# Nanobody variants against elongation factor Tu

The surface covered by this nanobody lies on an alphaproteobacterial protein annotated as elongation factor Tu, of which the sequence here may be a single domain. It combines a small, partly hydrophobic patch of strand with loops rich in polar and charged side chains.

Target sequence: MSRWEAIVTSQPPITQQVTFIYTRDLATASAFLRDKVGLQLALNQNDLCHIYTVAPNAFLGVCVNREPPAEPGVTYSFVTPDVDSMYETLKARGVEFEAPPTLSERFNVYSCFFRGIESYRFEIQAFRNADWPAPLTAS

Starting nanobody: QVQLQESGGGLVQPGGSLRLSCAASGSISRFFMLGWYRQAPGKQRELVAAIYRSGRTNYADSVKGRFTISRDNAKNTVYLQMNSLKPEDTAVYYCTALPEGDLNPYWGQGTQVTVSS

This is the structural model for those sequences.
Amino acid sequence: MSRWEAIVTSQPPITQQVTFIYTRDLATASAFLRDKVGLQLALNQNDLCHIYTVAPNAFLGVCVNREPPAEPGVTYSFVTPDVDSMYETLKARGVEFEAPPTLSERFNVYSCFFRGIESYRFEIQAFRNADWPAPLTAS
Amino acid sequence: QVQLQESGGGLVQPGGSLRLSCAASGSISRFFMLGWYRQAPGKQRELVAAIYRSGRTNYADSVKGRFTISRDNAKNTVYLQMNSLKPEDTAVYYCTALPEGDLNPYWGQGTQVTVSS
């Protein structure tokens, strides 16, 4: 935000996003994200939460401070330009996918799904719609 | 709103045992998690053992098979039985009680455990 824009507007920017999920076994869930999904730990909060970097300014925390829901009602999607290579890499590390990547004609995405922490469902996907924005980079 | 007070720490020889107690000023049955953390000089505080409202327990790998967490809801007390103690178990041990969904547990003042010949 420029100095002029800061003077005119009162709303501060959202600069990062963190999603939290819950587990009964932090060590196992944390190891899944680190060793199988390949994420890097950003912050350990008293061994109550381990927060992992997913992408620039995007994070996923796994915590033991709530009971995990039986039916979370959400899918946690990781967007990548190379779904096939990501799939093969994670499969080789022992991630169990529901099926190989497929094209969804209705949503125009190429994706595959896996589980590994409680009842949460994860997705590796690429958007095929030309209007999907390119990743933002910090300068 | 709840106060926690640890006792039972001290000096013990390698291979020895200690039982830590944590007395709470109020009911412990409603907390989501009750636990023991430890902190050695120059190290981060780490989880040692937890007991959840469901009765499920969890232990750090370094203490599995040697330490046992338990609770007595009638006495509002949490215990840590520490067997086969090693010099690397030397630390200040803290009792904690965590309300569901909170990241700010209640903490005790800590009790020193020293394992040395």

The target's strands contributed Q45, L48 and C49, and its loops R24, D25, N46 and V64 through E67. Numbering is sequential along each chain and follows no antibody scheme. All structures and binding outcomes below were computed, and none was measured.

Every change was made in the nanobody. Each variant was built on, and compared with, the best design up to that point, called the parent sequence.

## 1. Y52I + E100W

Y52 in CDR2 became a branched aliphatic residue, and the acidic E100 in CDR3 a large aromatic one. The starting nanobody had no reliable placement on the target, so neither old residue had known contacts. The pair was predicted to impair binding and was dropped. Its placement was just as uncertain, leaving no structural explanation.

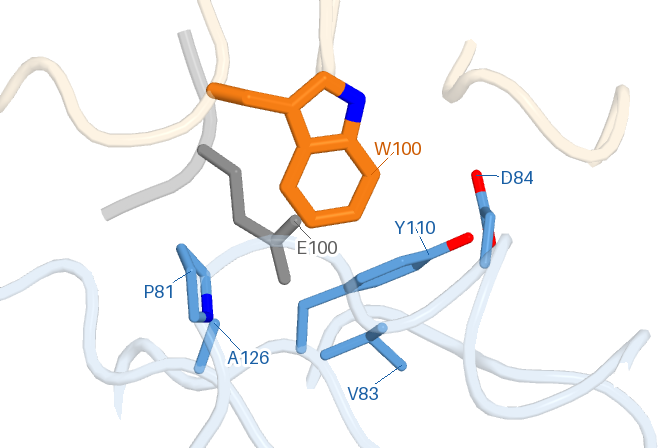
E100W near target P81, V83, D84, Y110 and A126, with the old binder laid onto the new pose, the old side chain gray, the new one orange and target residues blue. These views use one predicted model apiece and draw its polar contacts as dashes; only those that persist from model to model count as bonds in the text.

## 2. F32D + G101L

This variant put an acid in place of the CDR1 aromatic F32 and a leucine in place of the flexible G101 in CDR3, neither of which had defined partners. It ranked lower than the parent sequence. The model still settled on no binding mode, and the two effects could not be separated.

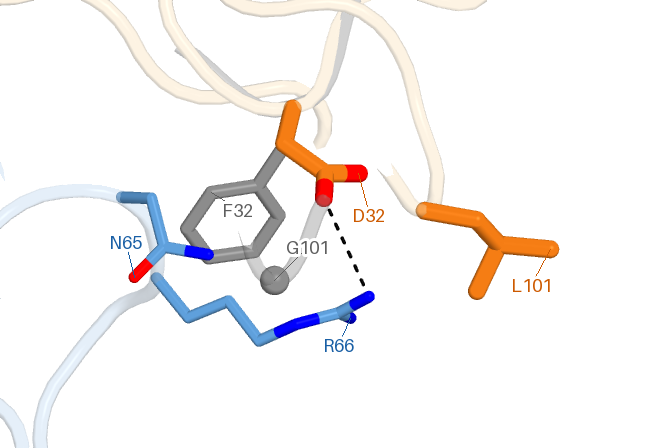
F32D + G101L beside target N65 and R66, with the old binder laid onto the new pose.

## 3. F32H + G101S

The same two positions received milder substitutes, a polar ring and a small hydroxyl side chain. These were predicted to be damaging too. Without a dependable pose, there was no telling which change was responsible.

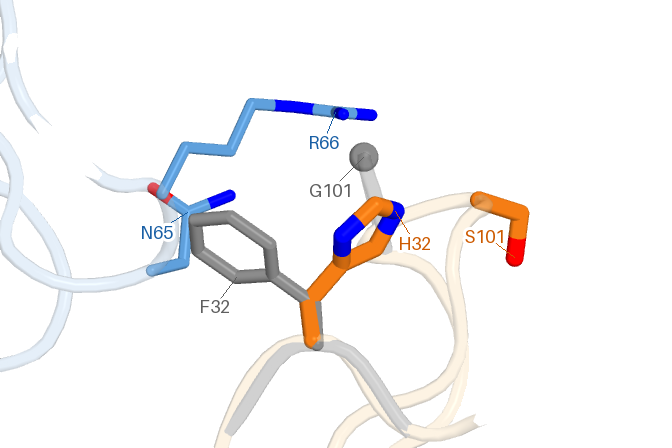
F32H + G101S near target N65 and R66, with the old binder superposed on the new pose.

## 4. E100N

E100, which had no assignable contacts, was exchanged on its own for a shorter, neutral amide. The variant ranked lower and its docking remained unresolved. The glutamate's charge or its reach may have been useful.

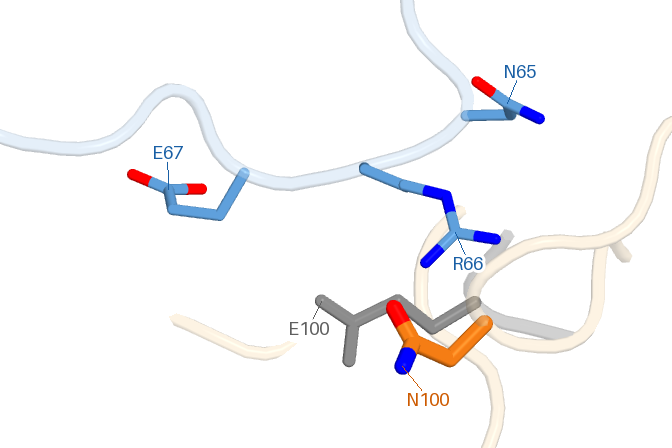
E100N with target N65, R66 and E67.

## 5. E100L

Leucine made the same CDR3 position hydrophobic. The model predicted impaired binding, again without a trustworthy pose. Since a polar and a nonpolar neutral residue both fell short, the negative charge may have mattered. The starting nanobody remained the parent sequence.

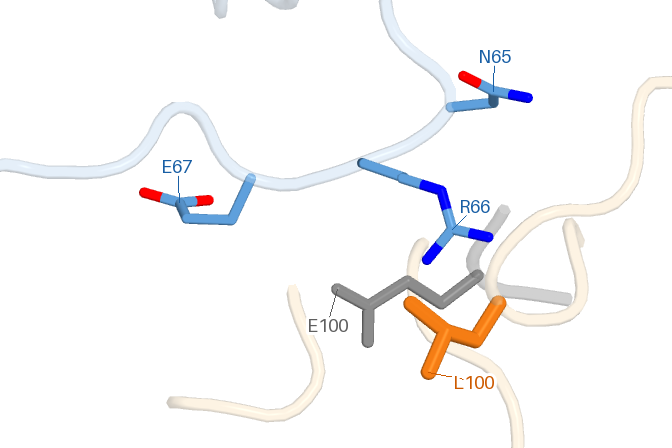
E100L alongside target N65, R66 and E67.

## 6. P105T

P105, late in CDR3 and without an established partner, became threonine. This change was predicted to be damaging and was discarded. No reliable contacts emerged to explain it, although removing a proline may have loosened the loop.

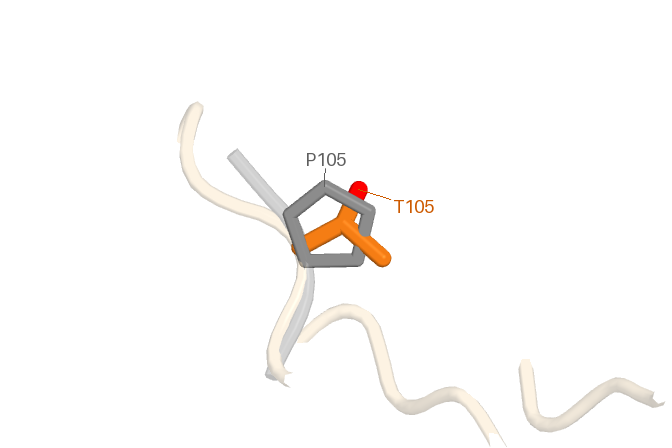
P105T with the old binder laid onto the new pose and no target residue close enough to draw.

## 7. M33R + N58Y

M33 in CDR1 became a long, positively charged arginine, and N58 in CDR2 an aromatic tyrosine. Neither had defined contacts beforehand. The pair was predicted to be highly advantageous and became the parent sequence.

The nanobody now adopted a credible pose. Its R33 grazed target L48 and V64, while Y58 formed no lasting contact. Such light contact did not explain so large a gain. One possibility is that the changes helped arrange the surrounding loops, but this variant alone could not divide the credit.

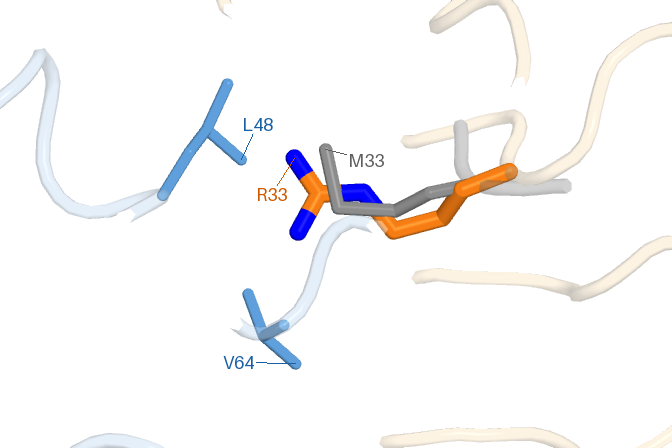
M33R beside target L48 and V64.

## 8. Y52M + G101Y

Methionine replaced Y52, which lightly touched target V64. Tyrosine replaced G101, whose backbone hydrogen-bonded to target N65, including its main chain. The variant ranked far lower, and the defined pose disappeared. A bulky ring at 101 may have disturbed the close approach to N65, or position 52 may have needed its aromatic ring.

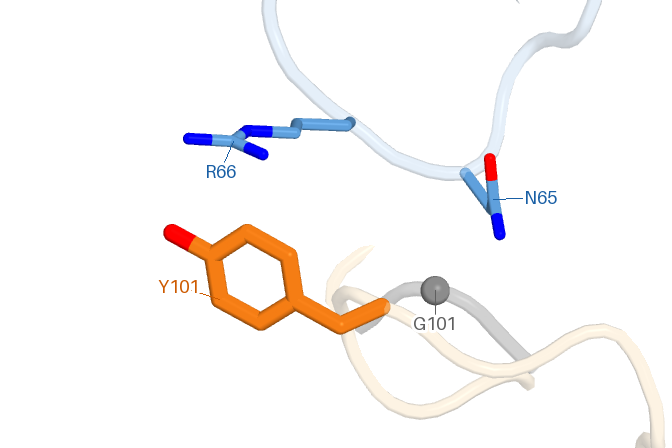
G101Y next to target N65 and R66.

## 9. F32L + L98T

F32, which lay against target N65, R66 and E67, became leucine. L98 in CDR3, which rested on target L48 and N65, became the smaller, polar threonine. Together they were predicted to impair binding severely, and no reliable pose survived. Losing hydrophobic contact with L48 was a plausible cause, though the change at 32 could also have contributed.

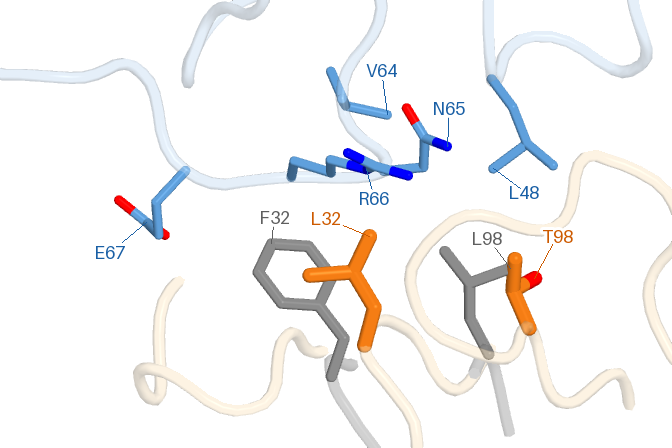
F32L + L98T with target L48, V64, N65, R66 and E67.

## 10. D102R

This change reversed the charge of D102, a CDR3 residue that hydrogen-bonded to target N65 through its backbone. It ranked lower and was not kept.

R102 retained that bond. Elsewhere, the nanobody's R56 gained a hydrogen bond to the backbone of target R24, and its E100 settled against target R66, but its L103 lost contact with target C49. The new side chain may have shifted CDR3 off the strand patch, a cost the added contacts apparently did not offset.

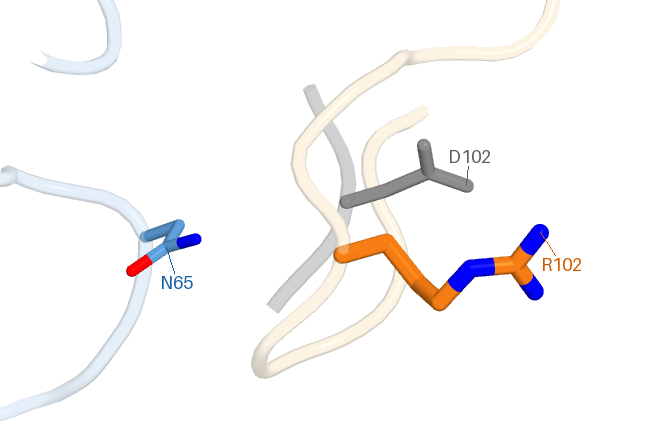
D102R beside target N65.

## 11. F32R

The phenylalanine lying along target N65, R66 and E67 was changed alone, this time to arginine. The prediction was for badly impaired binding, and the placement became uncertain. A long cationic side chain may have been hard to accommodate so near target R66, even with the acidic E67 next door.

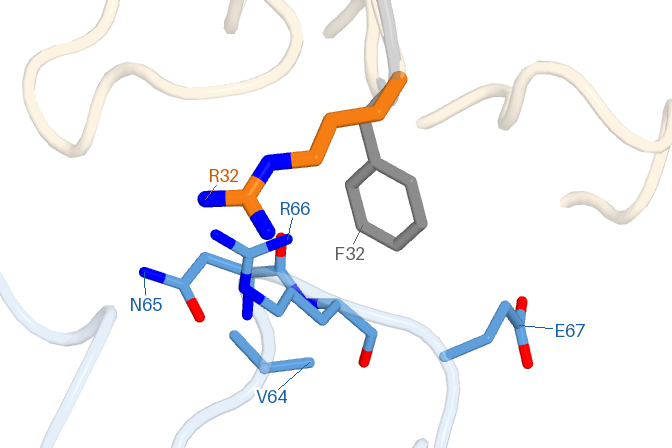
F32R near target V64, N65, R66 and E67, with the variant laid onto the earlier design's pose.

## 12. R56Q

R56 in CDR2 formed a salt bridge with target E67 and lay against target R24 despite their like charges. Glutamine offered a shorter, neutral alternative. It was predicted to be very damaging, and the model could no longer place the nanobody with confidence. Any relief of repulsion was apparently outweighed by losing arginine's reach, its charge or its flat guanidinium group, which can stack against another arginine.

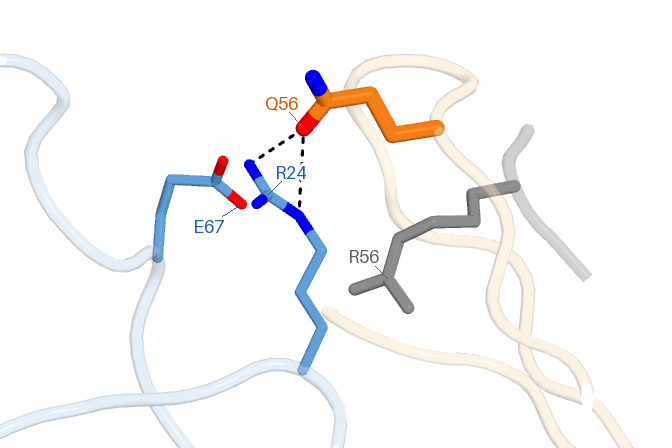
R56Q with target R24 and E67.

## 13. Y58N

Y58, which had no consistent target partner, was returned to the original asparagine. The reversal was predicted to improve binding and gave the new parent sequence.

N58 rested on target D25. The nanobody's Y52 now lay against target R24 and hydrogen-bonded to its backbone, and R33 sat more firmly on target V64. The smaller residue probably let CDR2 settle closer. R56 lost its salt bridge with target E67, so that bridge was not essential here. Because this design differed from the start only by M33R, the earlier large gain could now be attributed to that change.

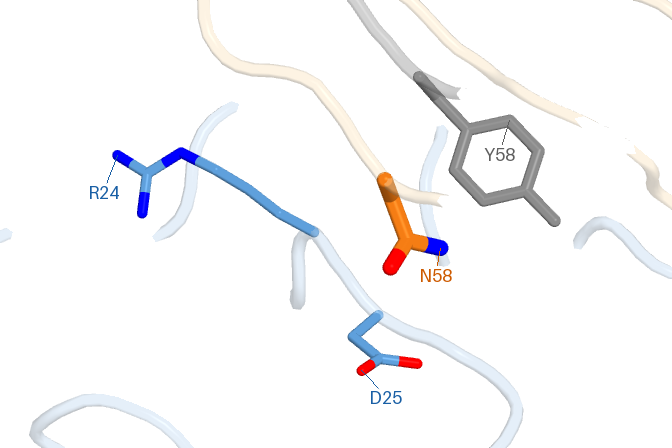
Y58N beside target R24 and D25.

## 14. E100D + L103E

E100, which skimmed target N65, R66 and E67, was shortened to aspartate. L103 in CDR3, which lay on target Q45 and L48 and made a backbone hydrogen bond to N46, became glutamate. This variant ranked much lower and had no dependable pose. Pressing a charge against the hydrophobic L48 was a likely penalty, although the shorter acid at 100 could not be ruled out.

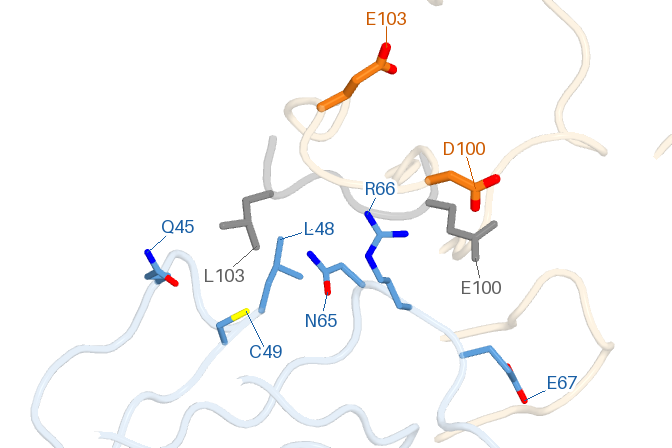
E100D + L103E near target Q45, L48, C49, N65, R66 and E67, with the variant laid onto the earlier design's pose.

## 15. F32S + Y52F

Serine replaced F32 and its broad contact with target N65, R66 and E67. Phenylalanine removed the hydroxyl of Y52, a residue that touched target R24 and hydrogen-bonded to its backbone. The combination was predicted to be advantageous and was carried forward.

S32 hydrogen-bonded to the backbone of target N65. F52 gave up its hydrogen bond but lay against both R24 and E67. The nanobody's S54 gained backbone and side-chain hydrogen bonds to target E67, and E100 moved against target R66. Serine may have made room for this loop where leucine and arginine had not, but neither change was tested alone.

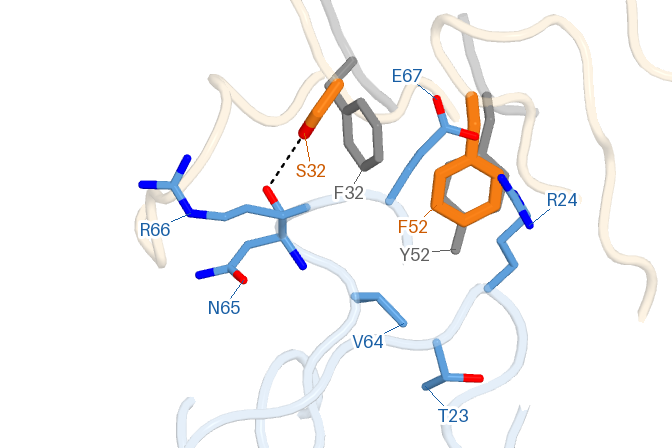
F32S + Y52F among target T23, R24, V64, N65, R66 and E67.

## 16. P99A + G101E

In CDR3, alanine replaced P99, which only brushed target N65, and glutamate replaced G101, whose backbone hydrogen-bonded to that residue. The pair was predicted to be tolerated, ranking about level with the parent sequence, which was retained.

A99 still brushed N65, but E101 had no stable contact and D102 lost its backbone bond to N65. In exchange, the backbone of E100 bonded to N65, L103 touched it, and L98 reached target V64. CDR3 seemed to have found a comparable way to hold the same loop, so glycine was not indispensable in this setting.

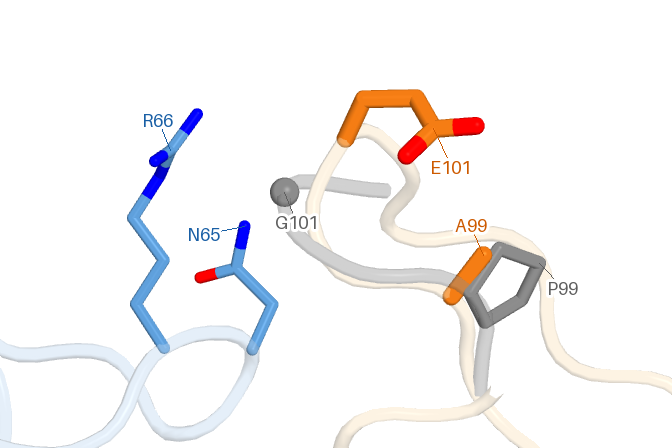
P99A + G101E beside target N65 and R66.

## The resulting design

Variant 15 was the best overall. It carried F32S + M33R + Y52F, ranked far higher than the start and had a confidently predicted interface.

Final nanobody: QVQLQESGGGLVQPGGSLRLSCAASGSISRFSRLGWYRQAPGKQRELVAAIFRSGRTNYADSVKGRFTISRDNAKNTVYLQMNSLKPEDTAVYYCTALPEGDLNPYWGQGTQVTVSS

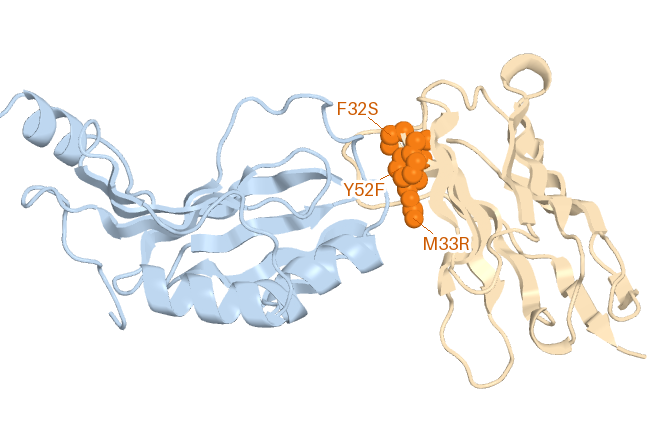
The whole final complex, with the target pale blue, the binder pale orange and side chains that differ from the start shown as orange spheres.

## What the predictions favor on this target

Target N65 was the hub, hydrogen-bonded by the nanobody's S32 and the backbones of G101 and D102. Beside it, the predictions favor arginine at nanobody position 33, against target V64, the clearest single gain. They also favor glutamate at 100, which finally formed a salt bridge with target R66.

The strand patch appears to suit nonpolar side chains. The nanobody's L98, L103 and P105 all covered target L48, with L103 also reaching Q45 and C49 and bonding to N46 through its backbone.

Around target R24, D25 and E67, the favored CDR2 had an aromatic ring at 52, a hydrogen-bonding serine at 54, arginine at 56 and a compact asparagine at 58, which touched D25 and bonded to the backbone of R24. Support for F52 and S32 applies only to the pair.

The predictions argue against arginine at 32 or 102, glutamine at 56, tyrosine at 58, neutral residues at 100 and threonine at 105. Polar residues at 98 or 103 and aliphatic ones at 52 also look risky, though they were tried only alongside other changes.